# Reading the swaps in a minibinder against a bacterial thioesterase domain-containing protein

The target is a thioesterase domain-containing protein from bacteria.

Target sequence: MKEHIEKALTFHKENSGTGKIFQFKLLEYSDGFLKLEAQFPNETLNPDGSVQGGMMTSMLDDVTALLLVIESKGTIYPSSVNLHSHHHRPLFKSTVTATANLLKKGKTIATVQGSIFDKDEKLAATLMHTIFIFNRTERFTKDKS

Starting minibinder: HITREDMVAAIVSAASFPGKAFELFVSFIISAYREELDELSDEAKELFDRAVTLYENGDEAGYKAMAEELENQ

A model of the two together, with the target as the first chain:
Amino acid sequence: MKEHIEKALTFHKENSGTGKIFQFKLLEYSDGFLKLEAQFPNETLNPDGSVQGGMMTSMLDDVTALLLVIESKGTIYPSSVNLHSHHHRPLFKSTVTATANLLKKGKTIATVQGSIFDKDEKLAATLMHTIFIFNRTERFTKDKS
Amino acid sequence: HITREDMVAAIVSAASFPGKAFELFVSFIISAYREELDELSDEAKELFDRAVTLYENGDEAGYKAMAEELENQ
Repeated sequence: MKEHIEKALTFHKENSGTGKIFQFKLLEYSDGFLKLEAQFPNETLNPDGSVQGGMMTSMLDDVTALLLVIESKGTIYPSSVNLHSHHHRPLFKSTVTATANLLKKGKTIATVQGSIFDKDEKLAATLMHTIFIFNRTERFTKDKS
Repeated sequence: HITREDMVAAIVSAASFPGKAFELFVSFIISAYREELDELSDEAKELFDRAVTLYENGDEAGYKAMAEELENQ
């Protein structure tokens, strides 16, 4: 019973710039938890071959926001209030695991924790994502030119 | 338990996307709510059935008109 999650990931992969870069694949989903396989391709690297810290933060932004979109069945419109990341280990071009854990969902603010694990399952980066949540209404209609 | 208002929010949200993004997001929503049909209120199910019919008939304009009607209520 994961069909709708795969469709949400396909939507992200095909219609988001970072989705095209990170190429998320579902590993696990349960209530308040999302685990994805992801990529850091050449476009995400520093000149020395390490992954840019900002690209790690961007992947964490994606996985934590996707958790809310999937959990809400498309009713929540997430907007970042704060992206607070810590970088614990360097990463290189590789396949990684990205996770999201819902810590708290209030009426207008959600807190979601993100983590990236390297190919050896060692913690590389964490994110505390504070997200303003409101119903989806106007944002994408403004892009109709 | 999935209310009429939840269904309206999902329908309206999907309608804001153009073209291929619209089709993929509606497909996501339809799939998500089909897995929990037992949780839909009678009012939510009526809206869901209307949205599914419009989408499956390829009637993007009809779907978006439905969403506009719901948003203005």

All structures here, and every verdict on a swap, come from computation rather than measurement.

## E71R

E71R is predicted to be neutral, so the starting design remains the baseline. Glu71, in the binder's fourth helix, has no steady contact with the target, and arginine only grazes target Phe140. The charge reversal probably has little to act on in this pose.

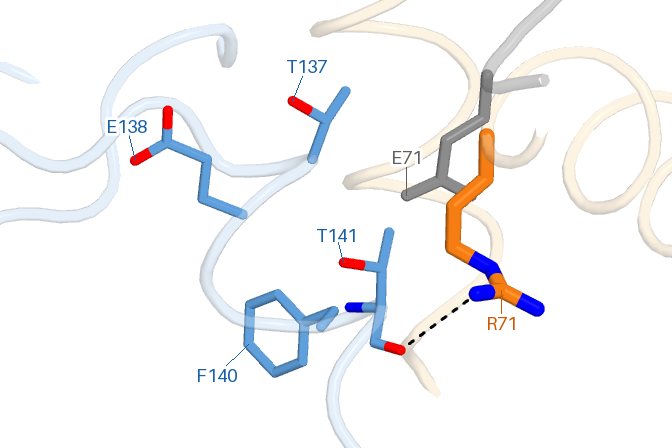
E71R near target Thr137, Glu138, Phe140 and Thr141, with the old side chain gray, the new one orange and target residues blue. In every panel, a dashed line is a polar contact in that particular model; only those that persist from model to model count as bonds in the text.

## A32Q

A32Q is computed to be strongly unfavorable and is dropped. Ala32, in binder helix 2, sits against target His4 and Lys73, whereas the glutamine mutant has no reliable docked pose. The likely reason is that the helix lies too close to the target here to accommodate a much longer side chain.

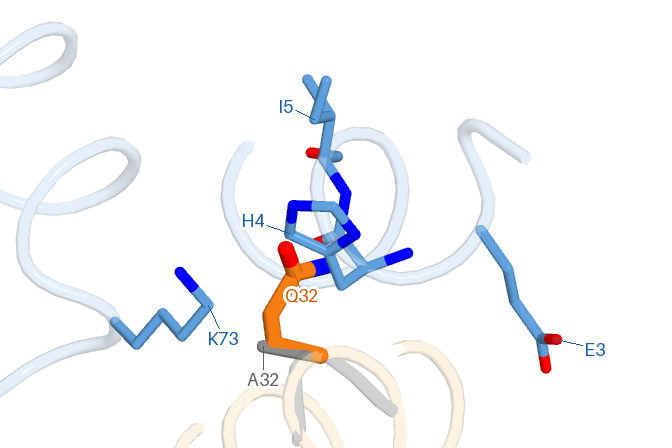
A32Q overlaid on the baseline pose, near target His4 and Lys73.

## F28R+E35Y

F28R+E35Y is predicted to be highly deleterious, and the baseline stands. In binder helix 2, Phe28 nestles among target His4, Lys7, Ala8, Val69, Ile70, Lys73 and Gly74, while Glu35 touches target Met1. The mutant cannot be placed with confidence. Putting a positive charge among hydrophobic side chains and lysines is a plausible cause, though the tyrosine may contribute.

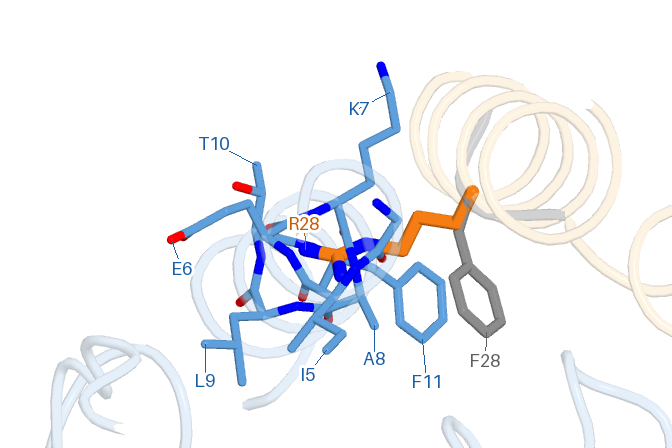
F28R superimposed on the baseline pose, beside target His4, Lys7, Ala8 and Phe11.

## A9R+F28R

Pairing A9R with F28R is also computed to be very unfavorable, and neither is kept. Ala9, in binder helix 1, rests on target Thr75 in the baseline, but no dependable complex emerges after the swaps. Two poor mutants now share Arg28, which casts suspicion on replacing the aromatic ring without isolating that swap.

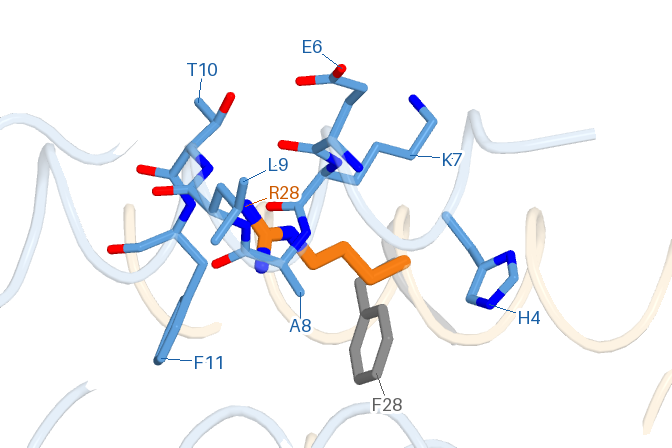
F28R laid onto the baseline pose, with target His4, Lys7, Ala8 and Phe11.

## S13G+F17Y

S13G+F17Y is predicted to be beneficial and becomes the baseline. Ser13, in binder helix 1, hydrogen-bonds to the backbone of target Gly74 and leans on target Arg136. Glycine gives up that bond and only brushes the arginine. In the binder's loop, Tyr17 preserves the ring contact with target Phe11 and adds a hydrogen bond to Arg136, which binder Phe25 now touches too.

Tyrosine seems suited to a spot between an aromatic and a charged neighbor, and glycine may leave the arginine more room. Their separate contributions are unknown.

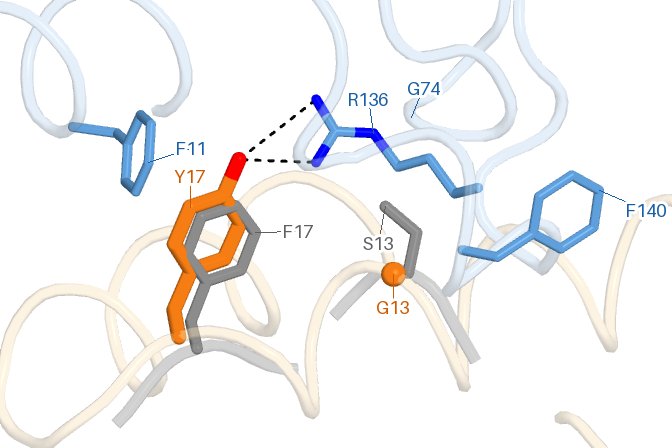
S13G+F17Y with target Phe11, Gly74, Arg136 and Phe140.

## F28I+E36L

Against the new baseline, F28I+E36L is computed to be strongly unfavorable and is discarded. Binder Phe28 spans the patch from target Ala8 to Val69 and Ile70, and Glu36, in a binder loop, forms a salt bridge with target Lys73. The mutant has no trustworthy pose. Isoleucine lacks the ring's reach and leucine cannot pair with a charge, so either loss could matter.

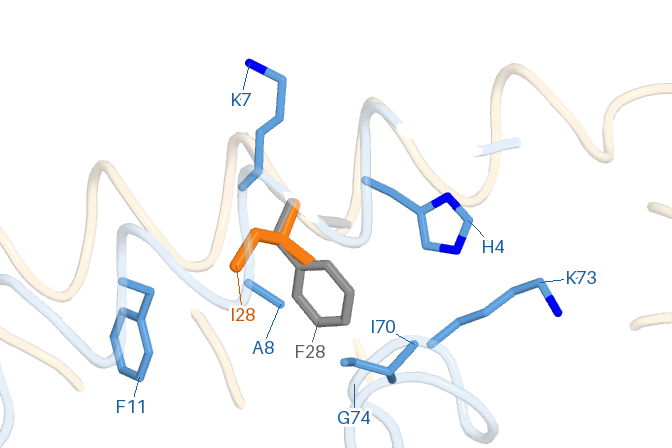
F28I overlaid on the baseline pose, among target His4, Lys7, Ala8, Ile70 and Lys73.

## L24M+I29T

The mutant L24M+I29T is predicted to be severely deleterious, leaving the baseline unchanged. In binder helix 2, Leu24 lies against target Thr10, Phe11 and Glu14, while Ile29 hardly reaches target Lys73. Docking becomes uncertain after the swaps, and the old contacts do not explain why. Methionine's flexibility and threonine's lower helix propensity are possibilities.

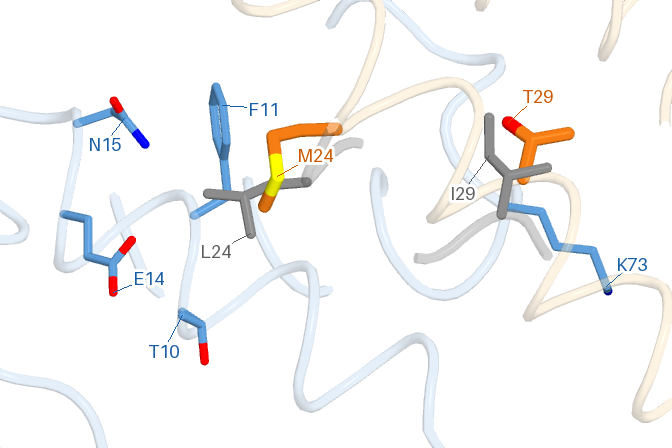
L24M+I29T near target Thr10, Phe11, Glu14, Asn15 and Lys73.

## E71R on the S13G+F17Y background

This time E71R is computed to be favorable, and it joins the baseline. Binder Glu71 has a salt bridge with target Arg139 in this background. Arginine trades it for packing against target Phe140 and Thr141, and the backbone of binder Ala9 gains a hydrogen bond to target Thr137.

The same swap was neutral earlier, so the changes at binder positions 13 and 17 may alter how this stretch of the target meets the binder. A neutral swap can be worth revisiting once the interface changes.

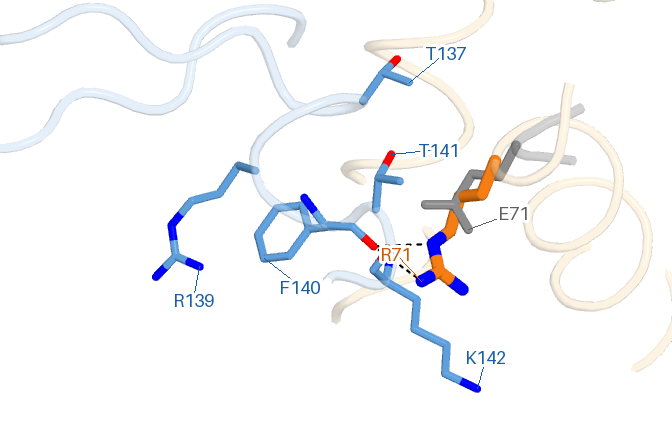
E71R alongside target Thr137, Arg139, Phe140 and Thr141.

## A9H+F28V

A9H+F28V is predicted to be highly deleterious and is set aside. Binder Ala9 contacts target Thr75 and Thr137, and binder Phe28 fills the patch around target Ala8 and Val69. No convincing pose survives the swaps. Histidine may crowd the first site while valine underfills the second.

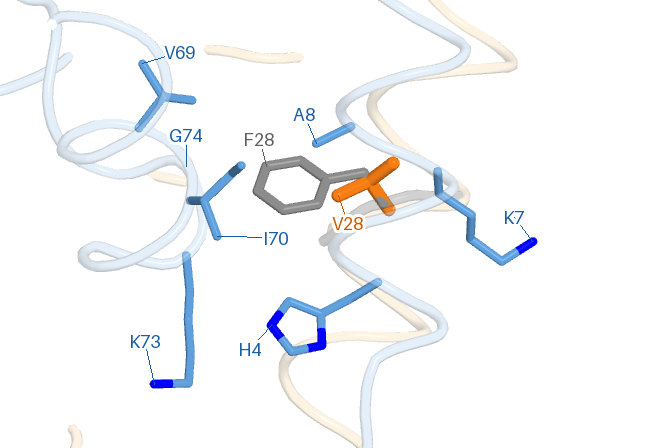
F28V placed on the baseline pose, amid target Lys7, Ala8, Val69 and Ile70.

## G13W+R71W

The double swap G13W+R71W is computed to be very unfavorable, so the baseline holds. Where binder Gly13 skims target Arg136 and Phe140, Trp13 presses against target Val69, Gly74, Ile76 and Tyr77. Binder position 71 moves from target Phe140 and Thr141 to Lys142.

Binder Ala9 picks up contact with target Arg136 but loses its hydrogen bond to Thr137. Also gone are the bond from binder Tyr17 to target Arg136 and the contact of binder Ser16 with target Phe140. The added bulk appears to displace interactions worth more than the new packing.

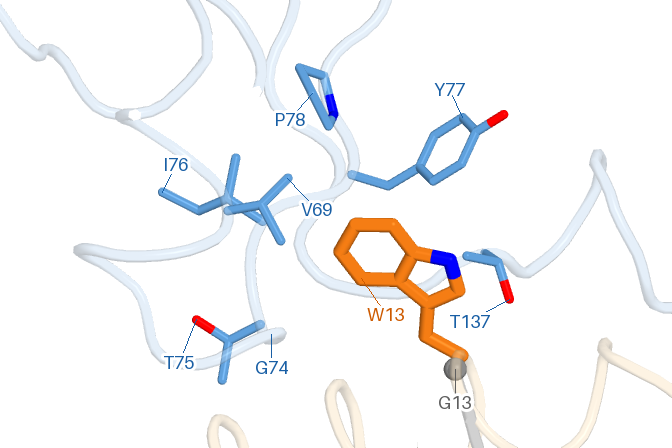
G13W with target Val69, Gly74, Ile76 and Tyr77.

## A21I+E35F

A21I+E35F is predicted to be strongly deleterious and is not carried forward. In binder helix 2, Ala21 fits against target Phe11 and Asn15, and Glu35 touches target Met1 and hydrogen-bonds to target His4. The mutant's placement is unreliable. Branched isoleucine could overfill a close contact, and a phenylalanine side chain cannot supply the hydrogen bond.

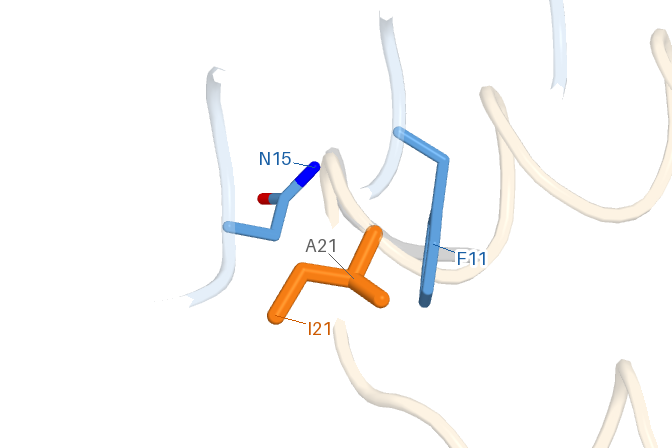
A21I superimposed on the baseline pose, next to target Phe11 and Asn15.

## Y17L+L24F

Together, Y17L+L24F is computed to be highly unfavorable, and both swaps are dropped. Binder Tyr17 and Leu24 each contact target Phe11, with the tyrosine also bonding to target Arg136. There is no credible new pose to inspect. Leu17 lacks both ring and hydroxyl, and Phe24 may be too bulky beside the target helix.

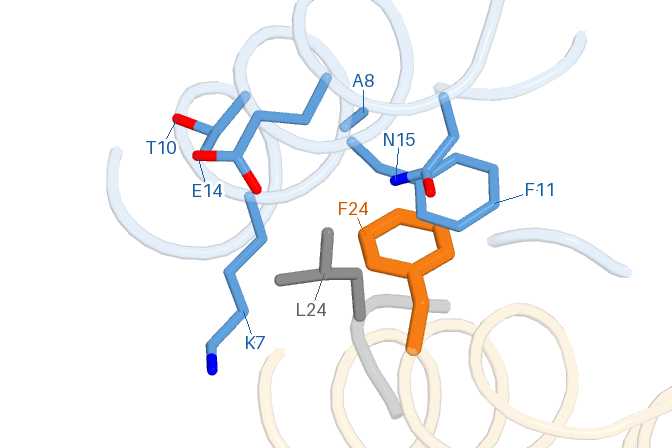
L24F beside target Thr10, Phe11, Glu14 and Asn15.

## L24D+I29V

L24D+I29V is predicted to be beneficial, and both swaps enter the baseline. Binder Asp24 gives up leucine's contacts with target Thr10 and Glu14, stays against Phe11 and hydrogen-bonds to Asn15. Binder Val29, like isoleucine, only grazes target Lys73 and Gly74.

Elsewhere, binder Lys20 gains packing against target Glu14, the backbone of binder Ala21 bonds to target Asn15, and binder Glu35 bonds to the backbone of target His4. Binder Ala9 loses its bond to target Thr137, and Ala21 its contact with target Phe11. The contacts suggest that a short polar side chain suits this edge of the hydrophobic patch, although valine may share the credit.

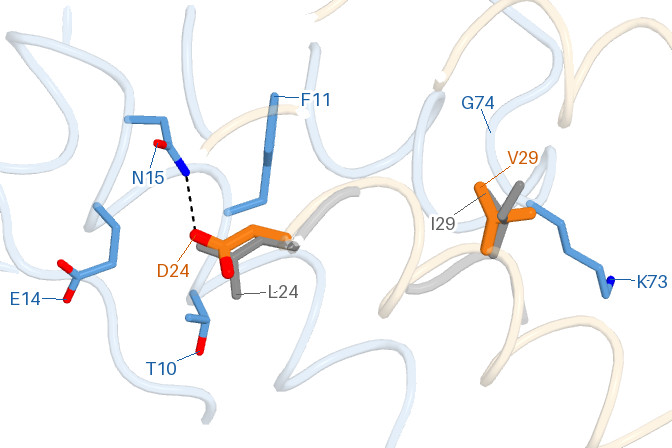
L24D+I29V with target Phe11, Glu14, Asn15, Lys73 and Gly74.

## A9G+R71E

A9G+R71E is computed to be unfavorable, so Ala9 and Arg71 stay in the binder. Without its methyl group, position 9 goes from resting on target Thr75 to brushing Gly74 and Thr75. Arg71, which now hydrogen-bonds to the backbone of target Thr137, gives way to a glutamate that scarcely reaches target Arg139 and Phe140. Binder Tyr33 also loses its bond to the backbone of target Lys73. Both swaps seem to loosen the interface.

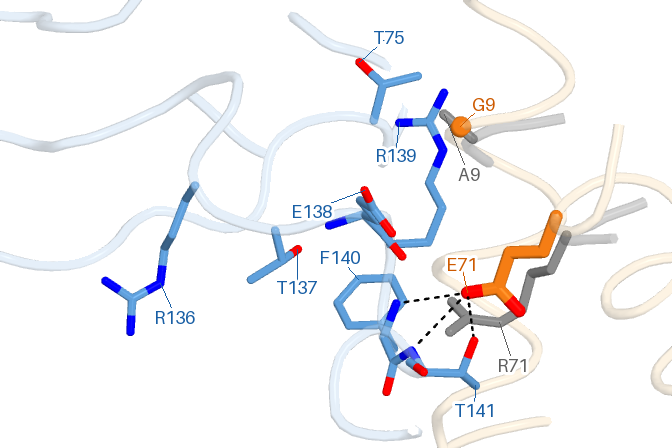
A9G+R71E near target Thr75, Thr137, Arg139 and Phe140.

## A10H+K20S

The combination A10H+K20S is predicted to be severely deleterious and is rejected. Ala10, in binder helix 1, lies just within reach of target Lys73, Gly74 and Thr75, and Lys20, in helix 2, rests against target Glu14. The mutant finds no well-defined pose. Histidine may collide with the target loop, while serine removes a positive charge beside an acidic residue.

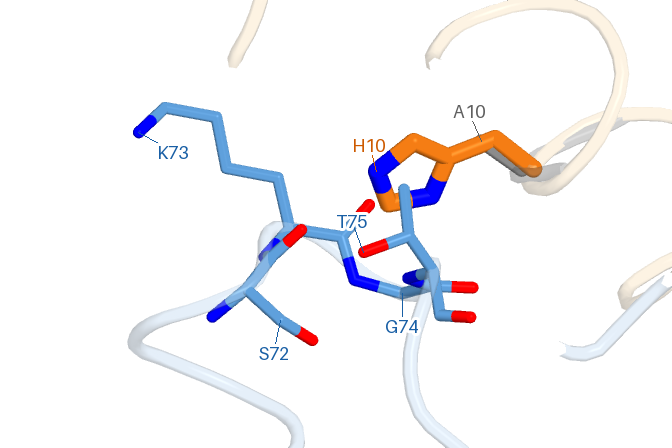
A10H overlaid on the baseline pose, by target Ser72, Lys73, Gly74 and Thr75.

## F28V+R71V

F28V+R71V is computed to be strongly unfavorable, and the baseline is retained. Binder Val28 still reaches target Lys7 and Ala8 but loses the ring's contacts with His4, Val69, Ile70, Lys73 and Gly74. Binder Val71 lies against target Phe140 and Thr141 instead of bonding to Thr137.

Binder Val12 and Tyr17 gain packing against target Phe140 and Arg136, respectively, while binder Phe25 and Glu35 lose theirs against target Arg136 and His4. Valine looks too short to bridge the patch at position 28, though its effect is not isolated.

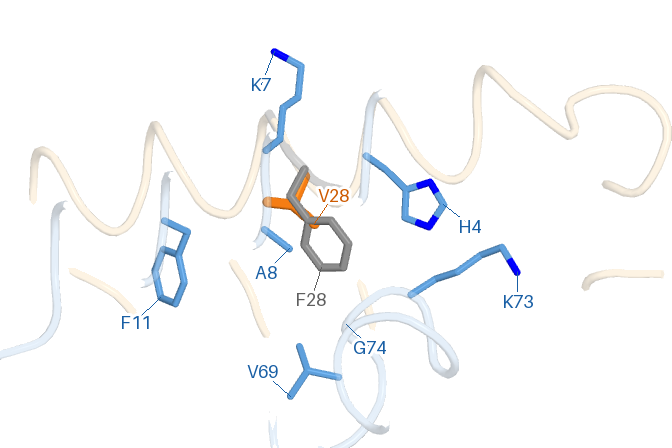
F28V among target His4, Lys7, Ala8, Val69 and Lys73.

## D24L+A32D

D24L+A32D is predicted to be very deleterious and goes no further. Binder Asp24 bonds to target Asn15 and binder Ala32 abuts target His4 and Lys73, but the mutant cannot be docked reliably. Earlier baselines accommodate Leu24, so Asp32 is the likelier problem. As with glutamine, it may simply not fit, even with a lysine nearby to pair with.

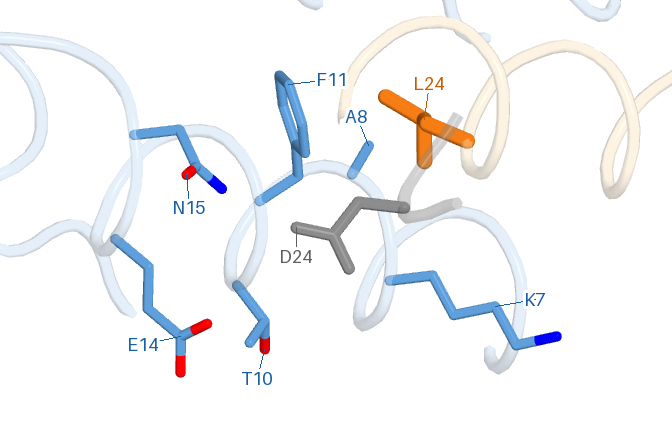
D24L near target Thr10, Phe11, Glu14 and Asn15.

## A32L+E35I

A32L+E35I is likewise computed to be highly unfavorable, and neither swap is adopted. Binder Ala32 and Glu35 both contact target His4, with the glutamate hydrogen-bonding to its backbone and side chain. No secure pose remains. Isoleucine removes a like charge near target Glu3 but cannot make those side-chain bonds. Amide, acidic and hydrophobic replacements for Ala32 have all appeared in poor mutants, which suggests a size limit.

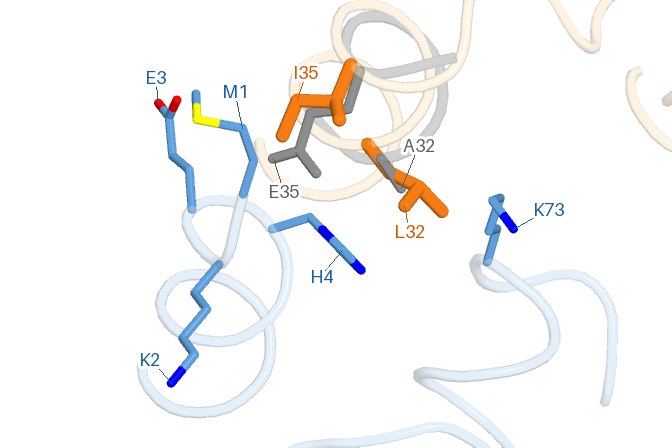
A32L+E35I laid onto the baseline pose, with target Met1, Glu3, His4 and Lys73.

## Y17F+R71Q

Y17F+R71Q is predicted to be neutral, and the baseline stays. Binder Phe17 keeps target Phe11 and packs against target Arg136 in place of the hydrogen bond, while binder Phe25 loses contact with that arginine. Binder Gln71 preserves the bond to the backbone of target Thr137. In this pairing, neither the hydroxyl at 17 nor the positive charge at 71 seems essential.

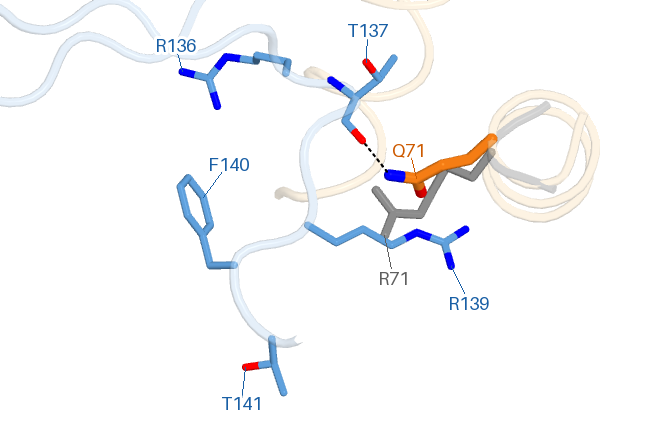
R71Q beside target Arg136, Thr137, Arg139 and Phe140.

## The design with S13G+F17Y+L24D+I29V+E71R

The best design overall carries these five swaps. It is computed to be far more favorable than the start, and its interface is predicted with confidence.

Final sequence: HITREDMVAAIVGAASYPGKAFEDFVSFVISAYREELDELSDEAKELFDRAVTLYENGDEAGYKAMAEELRNQ

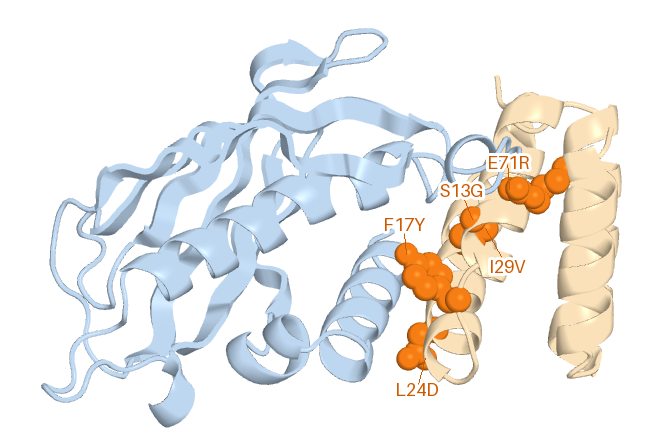
The whole final complex, with the target pale blue, the binder pale orange and side chains that differ from the start as orange spheres.

## What this target wants from a binder

The predictions favor an interface carried by binder helix 2. Phe28 reaches from target His4, Lys7 and Ala8 across to Val69 and Ile70, with binder Phe25 covering target Phe11 and Val69 alongside it. Alanine is favored at the close approach of binder position 32, and probably at 9, 10 and 21, where the evidence comes only from paired swaps.

Around that center, the favored design is polar: binder Lys20, Asp24, Glu35 and Glu36 meet target Glu14, Asn15, His4 and Lys73, respectively. The predictions also support a small residue at binder position 13, an aromatic ring at 17 between target Phe11 and Arg136, and arginine or glutamine at 71 to bond with the backbone of target Thr137.

They argue against enlarging binder Ala32 and, from paired swaps only, against replacing Phe28 with arginine or a smaller aliphatic residue, putting tryptophans at 13 and 71, or exchanging the glutamates at 35 and 36 for hydrophobic side chains.